A nanobody against CDP-paratose 2-epimerase

The starting design was a nanobody seated against the β-strands of bacterial CDP-paratose 2-epimerase. All structures and binding outcomes described here were predicted by computer rather than measured.

Target sequence: MHEYYNEIVVPEKIQTVFEFFNTPENLQELMPSFMSFKLLTPGKLETKEGAVFDYIVKVFGIPNRWTTYITDYDPPYSFADIQLKGPNSYWHHVHTFKEVDNGTLVSDHIHYILPFGLIGKLGKAVVMGPLINSLFNHRSKVIKDKFGSV

Starting nanobody: EVQVVESGGGLVQPGGSLRLSCAASGFSVSFSDLQVAWYRQAPGNQHERVAIILPLGETRYRDSVKGRFTISRDNAKNTGYLQMNSLKSEDTAVYYCATIPLNYDPDTDKYMYWGQGTQVTVSS

This is the structural model for those sequences.
């Protein structure tokens, strides 16, 4: 089992920041050029405790089905999602938002297990670790561009 | 065939306790790969989630039950539990166990399986 943790402070009110991350349609905006998310769940979506979202996630053009379940929902402070179907054996992502002196602290904490058949720690270091880092580096850049800083 | 069976409901006085059990079988995955949740529905209301326990043991509770209810699991017995203490009349509802398997097959499976429910009645 592996973990990923990231923090960033943005100069915006917690409600504005939470609303951005709480809107499933915004997920595509956070993706780097080698990834895309396409929402499959029809109709108007509302993020709440127990919500289920279906996506197609493409990584280097290769499509994967991804189904997410919202395990925790405490606006504007946190929400969490778990993979019900996707490329990982386990994926649980906790999003946390905290008011701080100069804005909002955005924290991401992920527990994940690599796909069945990968070489555990080596597979993380060579393939999954760099991909996750690249994803969150891009995510941080988009957030700074949208809400300010640099 | 997937089966989810609740037990342990009943009539209890305010301030009393009940322990609900959720036996789950028929999944293609191990019980340890299930999320186990307890939902309740009072007459005229929507289902609401009161507690959930994740495969790695992390728990979440609805605010109205925090400190009074405890969700747990026994993976060796393929059973989830909801210990309900300091019961109030507002806790009167049908309680459902919901099981949410990781890595379900969306072409053949549901993402969630419910039991038939067990009645909990809190009245003097």
């Amino acid at each position: 089992m592996h973990e990923y943790y990231n923090e960033i402070v943005v100069p915006e009110k917690i409600q504005t920041v939470f609303e951005f991350f709480n809107t499933p349609e915004n997920l595509q905006e956070l993706m780097p050029s080698f990834m895309s998310f396409k929402l499959l769940t029809p109709g108007k979506l509302e993020t709440k405790e127990g919500a289920v979202f279906d996506y197609i996630v493409k990584v280097f053009g290769i499509p994967n089905r991804w189904t997410t379940y919202i395990t925790d929902y405490d606006p504007p402070y946190s929400f969490a999602d778990i993979q019900l179907k996707g490329p990982n054996s386990y994926w649980h992502h906790v999003h946390t938002f905290k008011e701080v002196d100069n804005g909002t602290l955005v924290s991401d904490h992920i527990h994940y297990i690599l796909p069945f058949g990968l070489i555990g720690k080596l597979g993380k270091a060579v393939v999954m670790g760099p991909l996750i880092n690249s994803l969150f580096n891009h995510r941080s850049k988009v957030i700074k561009d949208k809400f300010g800083s640099v | 065939e997937v089966q989810v069976v609740e037990s342990g409901g009943g009539l209890v006085q305010p301030g009393g306790s009940l322990r609900l059990s959720c036996a789950a079988s028929g999944f293609s995955v191990s019980f340890s790969d299930l999320q186990v949740a307890w939902y309740r529905q009072a007459p005229g209301n929507q289902h609401e989630r009161v507690a959930i326990i994740l495969p790695l043991g992390e728990t979440r509770y609805r605010d109205s039950v925090k400190g009074r209810f405890t969700i747990s699991r026994d993976n060796a017995k393929n059973t989830g539990y909801l210990q309900m203490n300091s019961l109030k009349s507002e806790d009167t509802a049908v309680y459902y166990c919901a099981t949410i398997p990781l890595n379900y097959d969306p072409d053949t499976d549901k993402y969630m399986y419910w039991g038939q429910g067990t009645q909990v009645t809190v009245s003097s």

Numbering is sequential along each chain, not by an antibody scheme, and residues belong to the nanobody unless assigned to the target. CDR3 covered target Tyr69, Ile82 and Leu84, forming backbone hydrogen bonds with the last. CDR2 leaned on target Tyr90 and His92, while Arg49 and Arg60 formed salt bridges with target Glu49 and Asp72, respectively. Each step was made on the best design so far, the incumbent, and compared with it.

Step 1. Arginine went in place of Glu58, which grazed target His92, and tyrosine in place of Pro106, which rested on target Arg65 and Lys85. Put simply, the pair was predicted to make the nanobody stick less tightly. No reliable placement emerged, so the contacts could not explain the loss.

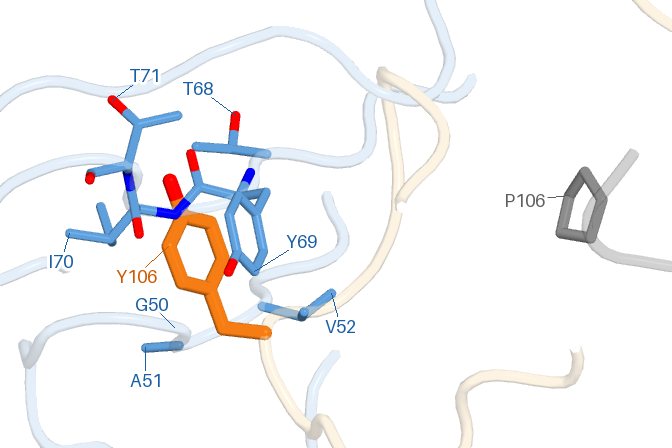
Tyrosine in place of Pro106, overlaid on the earlier pose, with the old side chain gray, the new one orange and target residues, including Val52, Tyr69 and Thr71, blue. Each close-up shows one of several predicted models, with close polar atoms joined by dashes; a bond that most other predictions lack is treated as absent in the text.

Step 2. Tyrosine in place of Pro106 was now paired with tyrosine in place of Leu56, which lay against target Tyr90. In this variant, modelled recognition of the target was poorer. Its position was uncertain. The shared Tyr106 was a plausible culprit in both steps, but was never tested alone.

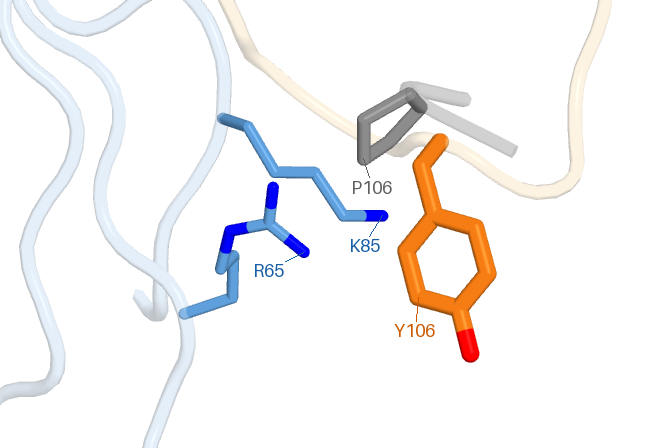
Tyrosine in place of Pro106, overlaid on the earlier pose, with target Arg65 and Lys85.

Step 3. Asparagine went in place of Glu58, beside target His92, and leucine in place of Asn103, which hydrogen-bonded to the backbones of target Leu84 and Ser89. The computed reading was a probable loss in affinity. No dependable structure resulted, though leucine's inability to form side-chain hydrogen bonds may have contributed.

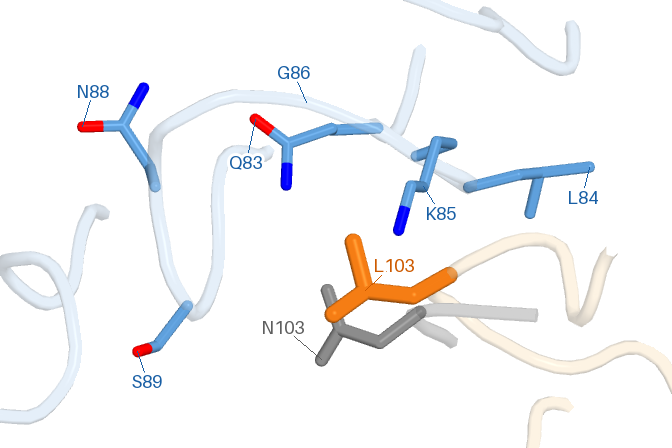
Leucine in place of Asn103, overlaid on the earlier pose, with target Leu84, Asn88 and Ser89.

Step 4. Leucine in place of Pro101, which brushed target Leu84, accompanied aspartate in place of the hydrogen-bonding Asn103. These swaps were expected to loosen the nanobody's hold. The new contacts were unresolved. Aspartate lacks asparagine's side-chain donor and might sit poorly near backbone carbonyls, but losing proline could also have altered the loop.

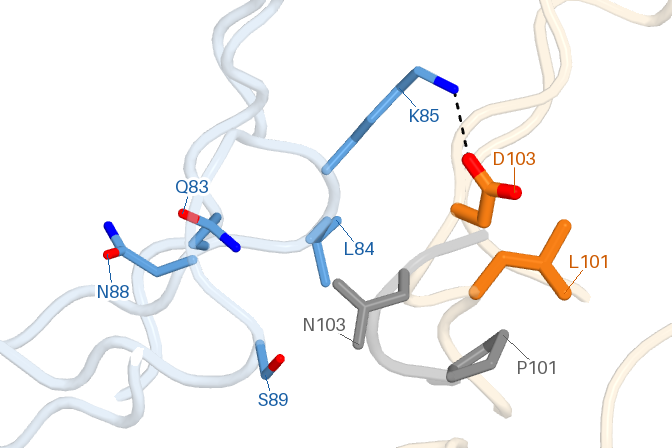
Aspartate in place of Asn103 and leucine in place of Pro101, with target Leu84, Lys85 and Ser89.

Step 5. Serine went in place of Arg60, the salt-bridge partner of target Asp72. In the serine variant, predicted recognition was poorer, and the starting design remained the incumbent. Serine could not keep the ion pair, but without a trustworthy pose the cause of the decline stayed open.

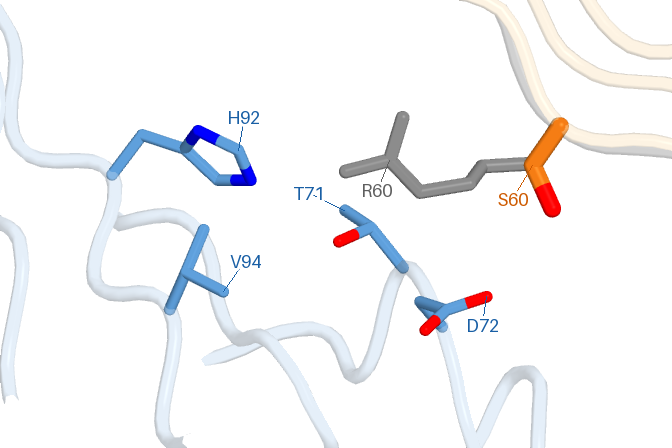
Serine in place of Arg60, overlaid on the earlier pose, with target Thr71, Asp72 and His92.

Step 6. Threonine in place of Arg60, again opposite target Asp72, came with proline in place of Ser30, a CDR1 residue without lasting target contact. The prediction was a probable gain in affinity, and this variant became the incumbent. Thr60 touched target Asp72 without a salt bridge, Pro30 stayed clear of the interface, and Pro106 left target Lys85. The ion pair was evidently dispensable. Threonine may have suited the local backbone, or proline may have stiffened CDR1, but neither swap was isolated.

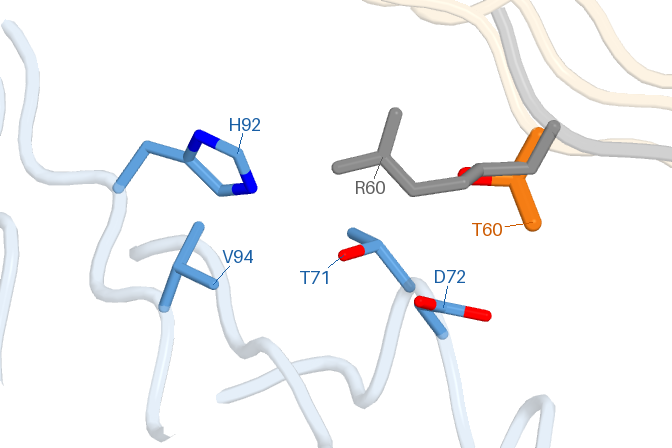
Threonine in place of Arg60, with target Thr71, Asp72 and His92.

Step 7. Glutamine went in place of Leu102, which bridged target Ile82 and Tyr90, and histidine in place of Tyr104, which leaned on target Leu84. Put simply, the nanobody was predicted to stick far less tightly. It could not be placed with confidence. A polar amide would plausibly suit that hydrophobic patch poorly, although histidine may have shared the blame.

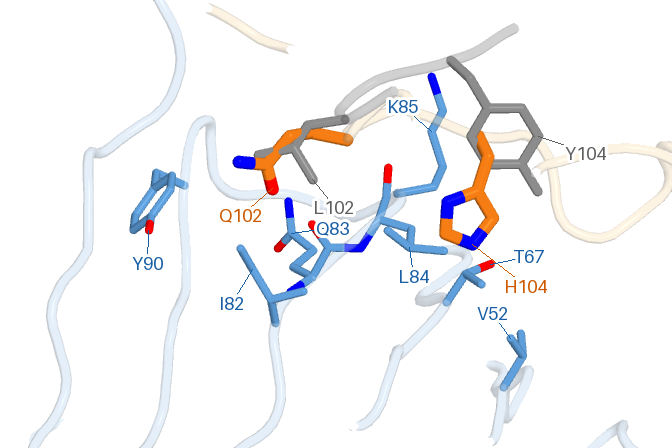
Glutamine in place of Leu102 and histidine in place of Tyr104, overlaid on the earlier pose, with target Ile82, Leu84 and Tyr90.

Step 8. Asparagine went in place of Thr60, which touched target Asp72, and isoleucine in place of Tyr104, over target Leu84. In this variant, computed recognition was far poorer. No settled arrangement was available to explain why, though a β-branched residue might have strained this stretch of CDR3.

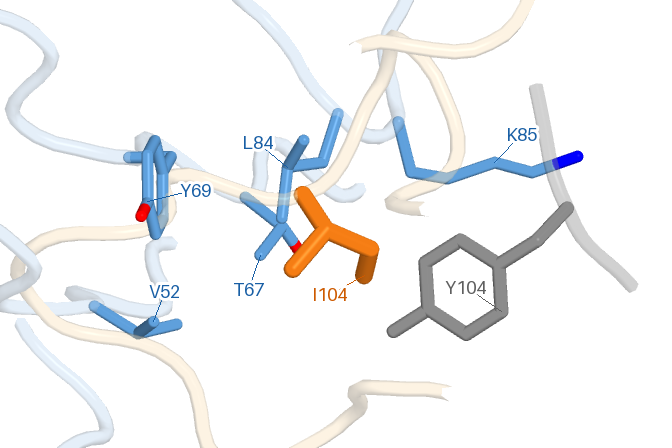
Isoleucine in place of Tyr104, overlaid on the earlier pose, with target Thr67, Leu84 and Lys85.

Step 9. Valine went in place of Met112, which only just reached target Tyr69. The modelled result was probably a large loss in affinity. The variant's placement was unreliable, and so faint an original contact did not account for so large a fall.

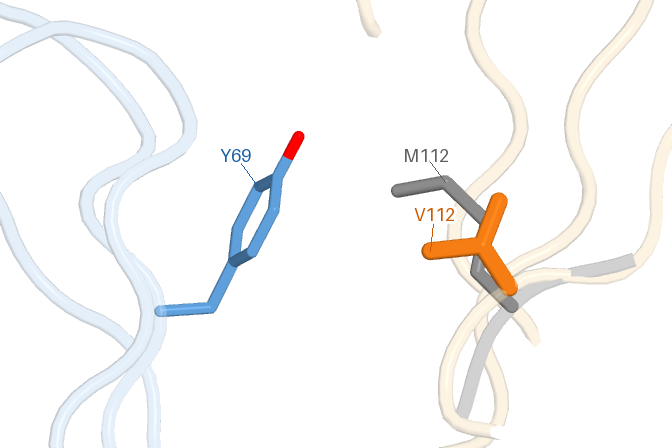
Valine in place of Met112, overlaid on the earlier pose, with target Tyr69.

Step 10. Leucine went in place of Gln35, a CDR1 residue resting on target Ile82. This single swap was predicted to make the nanobody stick far more tightly, and it joined Pro30 and Thr60 in the incumbent. Leu35 kept the contact with target Ile82 and also reached target Tyr69. A hydrocarbon side chain probably completed this nonpolar patch without the cost of stripping water from an amide.

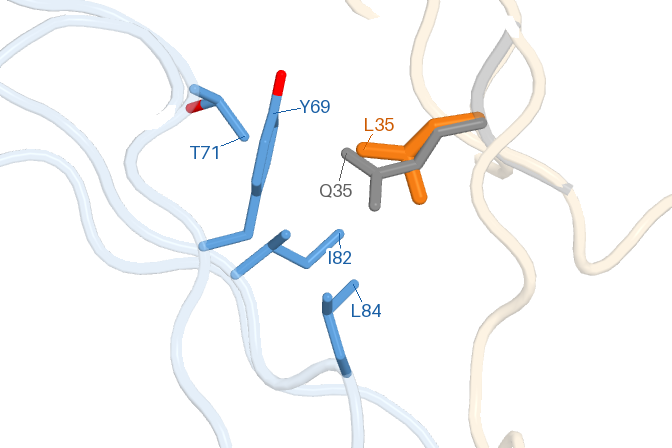
Leucine in place of Gln35, with target Tyr69, Thr71, Ile82 and Leu84.

Step 11. Threonine went in place of Glu58, by now hydrogen-bonded to target His92, and aspartate in place of Pro101, at the edge of target Leu84. Predicted recognition of the target was far poorer. Thr58 touched target His92 without the hydrogen bond, and Asp101 only skimmed target Leu84. That target residue also lost its packing with Ile100 and its backbone bond with Asn103, suggesting that CDR3 had shifted, though neither swap could be singled out.

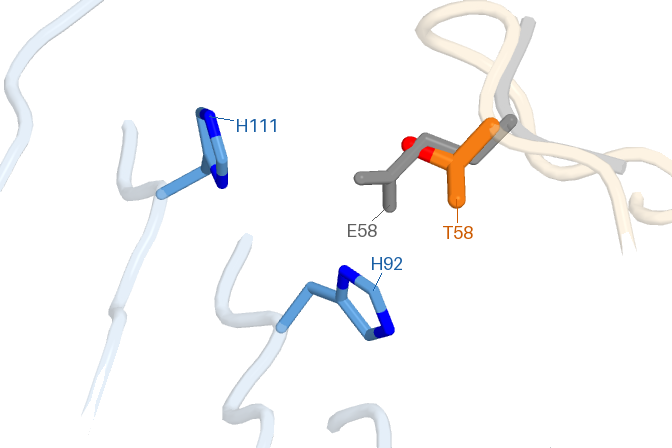
Threonine in place of Glu58, with target His92 and His111.

Step 12. Lysine went in place of Tyr111, which covered target Val52, Tyr69 and Leu84, and valine in place of Met112, now seated on target Tyr69. The computed reading was a probable loss in affinity. Lys111 kept target Val52 and formed a salt bridge with target Asp54, Val112 made no lasting contact, and Tyr104 gained target Lys85. The new ion pair apparently did not repay the lost hydrophobic packing.

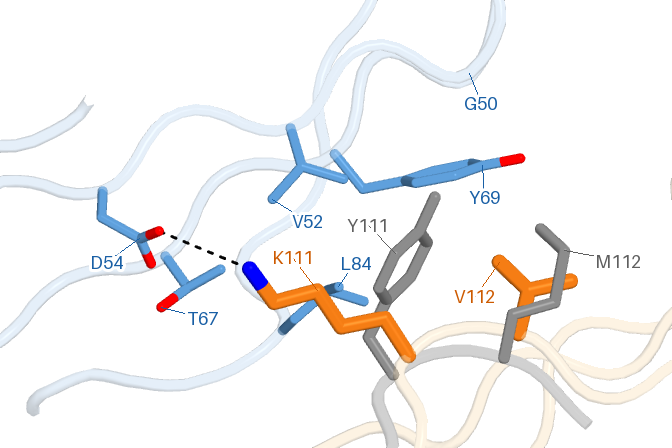
Lysine in place of Tyr111 and valine in place of Met112, with target Val52, Asp54, Tyr69 and Leu84.

Step 13. Valine in place of Met112, the neighbour of target Tyr69, was tried alone on the incumbent carrying Leu35. Put simply, the nanobody was expected to stick much as before, and methionine was retained. Val112 and Tyr111 both lacked packing against target Tyr69, but Tyr111 hydrogen-bonded to target Asp54 and Tyr104 reached target Lys85. This pointed to lysine as the main liability in step 12. The contrast with step 9 suggested that Leu35 had made the interface more tolerant.

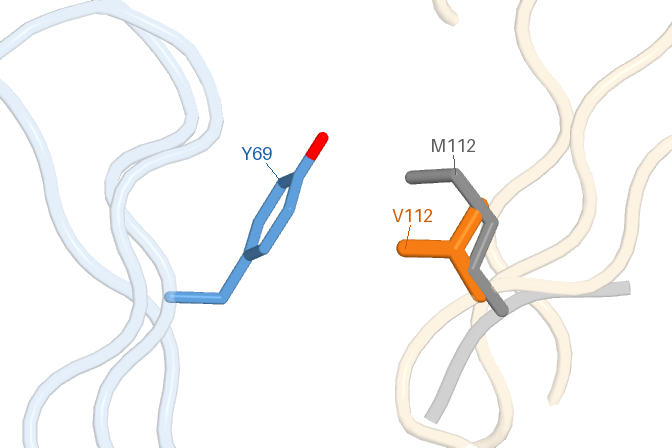
Valine in place of Met112, with target Tyr69.

Step 14. Serine went in place of Thr60, which both touched and hydrogen-bonded to target Asp72. In this variant, modelled recognition was intact, and the incumbent kept threonine. Ser60 preserved the hydrogen bond, so a hydroxyl seemed sufficient here. Serine had fared worse than arginine in step 5, so its value may have depended on the surrounding design.

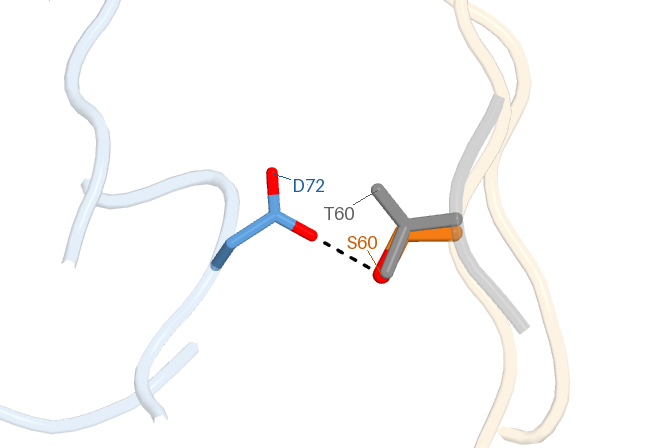
Serine in place of Thr60, with target Asp72.

Step 15. Glutamate went in place of Ile52, which lightly met target Tyr69 and Thr71, and leucine in place of Ile100, which sat on target Tyr69 and Leu84. A large loss in affinity was the likely reading of the prediction. Leu100 kept the same partners, and both Glu52 and Arg49 gained hydrogen bonds to target Tyr69. However, Leu35 lost target Ile82 and Tyr111 lost target Tyr69. Either the added charge or the altered branching may have disturbed the hydrophobic centre.

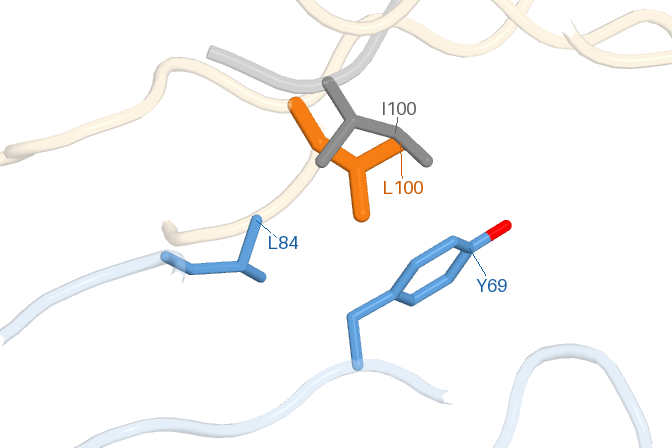
Leucine in place of Ile100, with target Tyr69 and Leu84.

Step 16. Glutamate went in place of Tyr104, which lay on target Thr67 and Leu84, and leucine in place of Pro106, which grazed target Arg65. Together they were predicted to make the nanobody stick more tightly, and both entered the incumbent. Each new residue only brushed target Lys85, while Asn103 regained its hydrogen bond to the backbone of target Ser89. A better-settled loop or attraction between glutamate and the target lysine might have helped, but neither swap could be credited alone.

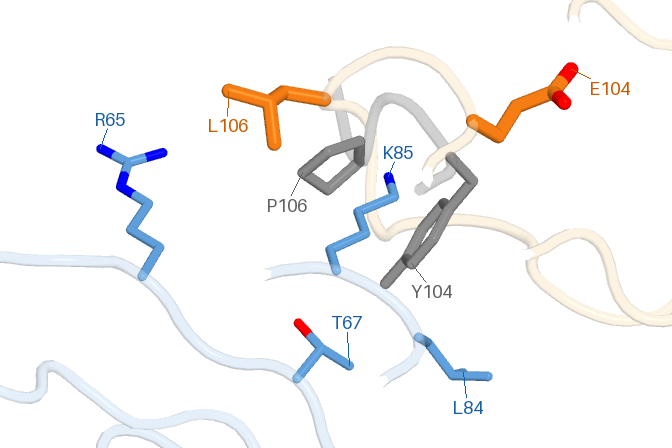
Glutamate in place of Tyr104 and leucine in place of Pro106, with target Arg65, Thr67, Leu84 and Lys85.

Step 17. Phenylalanine went in place of Leu56, beside target Tyr90, and aspartate in place of Tyr111, which spanned target Val52, Tyr69 and Leu84. In this variant, computed recognition was far poorer. Its binding geometry was undetermined. As in step 12, a charged residue had replaced a well-packed ring, a likely cost, though the bulkier Phe56 may also have interfered.

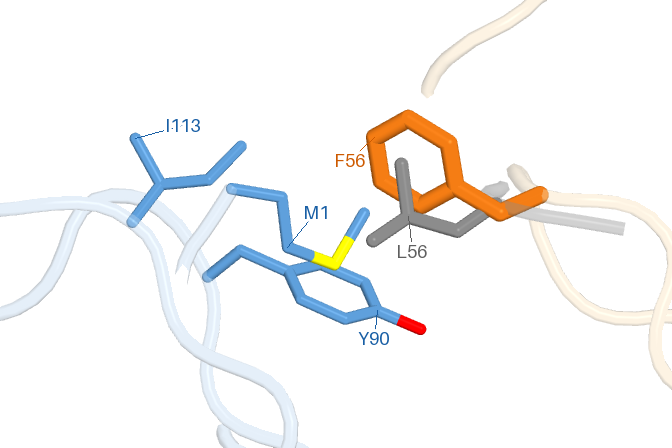
Phenylalanine in place of Leu56, with target Met1, Tyr90 and Ile113.

Step 18. Glycine went in place of Pro55, which rested on target Tyr90, and methionine in place of Pro101, at the margin of target Leu84. The modelled verdict was probably a large loss in affinity. No credible pose was obtained. Removing both prolines may have left CDR2 and CDR3 too flexible, and glycine offered the target ring no side chain.

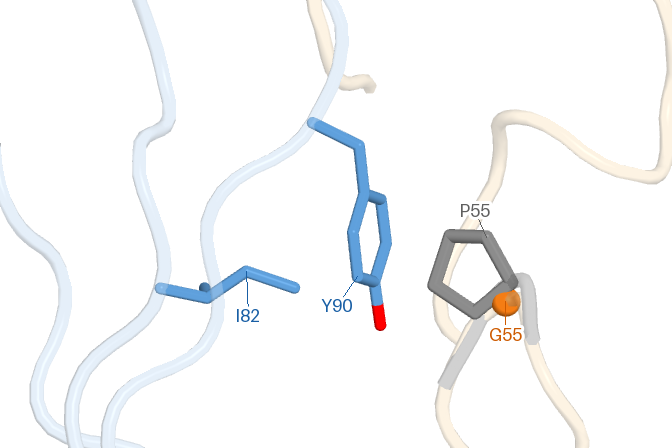
Glycine in place of Pro55, with target Ile82 and Tyr90.

The best design overall was that of step 16, carrying Pro30, Leu35, Thr60, Glu104 and Leu106. Its predicted binding ranked far above that of the start, and its interface was modelled with moderate confidence.

Final nanobody: EVQVVESGGGLVQPGGSLRLSCAASGFSVPFSDLLVAWYRQAPGNQHERVAIILPLGETTYRDSVKGRFTISRDNAKNTGYLQMNSLKSEDTAVYYCATIPLNEDLDTDKYMYWGQGTQVTVSS

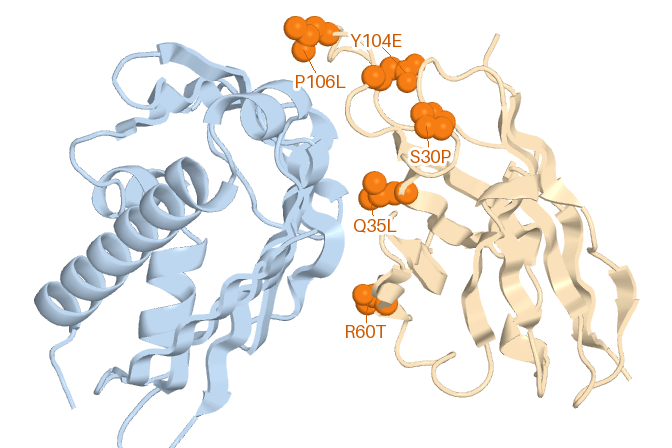
The whole final complex, with the target pale blue, the nanobody pale orange and the side chains that differ from the start as orange spheres.

The predictions favored a binder that covered target Val52, Tyr69, Ile82, Leu84 and Tyr90 with hydrophobic side chains. Leu35 was the clearest case, supported by aliphatic Ile100 and Leu102, aromatic Tyr111, and Pro55 and Leu56 against target Tyr90. Around this centre they favored Asn103 bonded to the target backbone, Arg49 paired with target Glu49 and Asp72, and, in the later designs, a small hydroxyl side chain at position 60. Glu104 and Leu106 were favored as a pair, and methionine was the safer choice at 112. They argued against charged or polar replacements at 52, 102 and 111, tyrosine at 106, and removal of Pro55, Pro101 or Asn103, although these cautions all came from paired swaps. Above all, added salt bridges and hydrogen bonds did not improve predicted binding when they came with a loss of packing at the hydrophobic centre.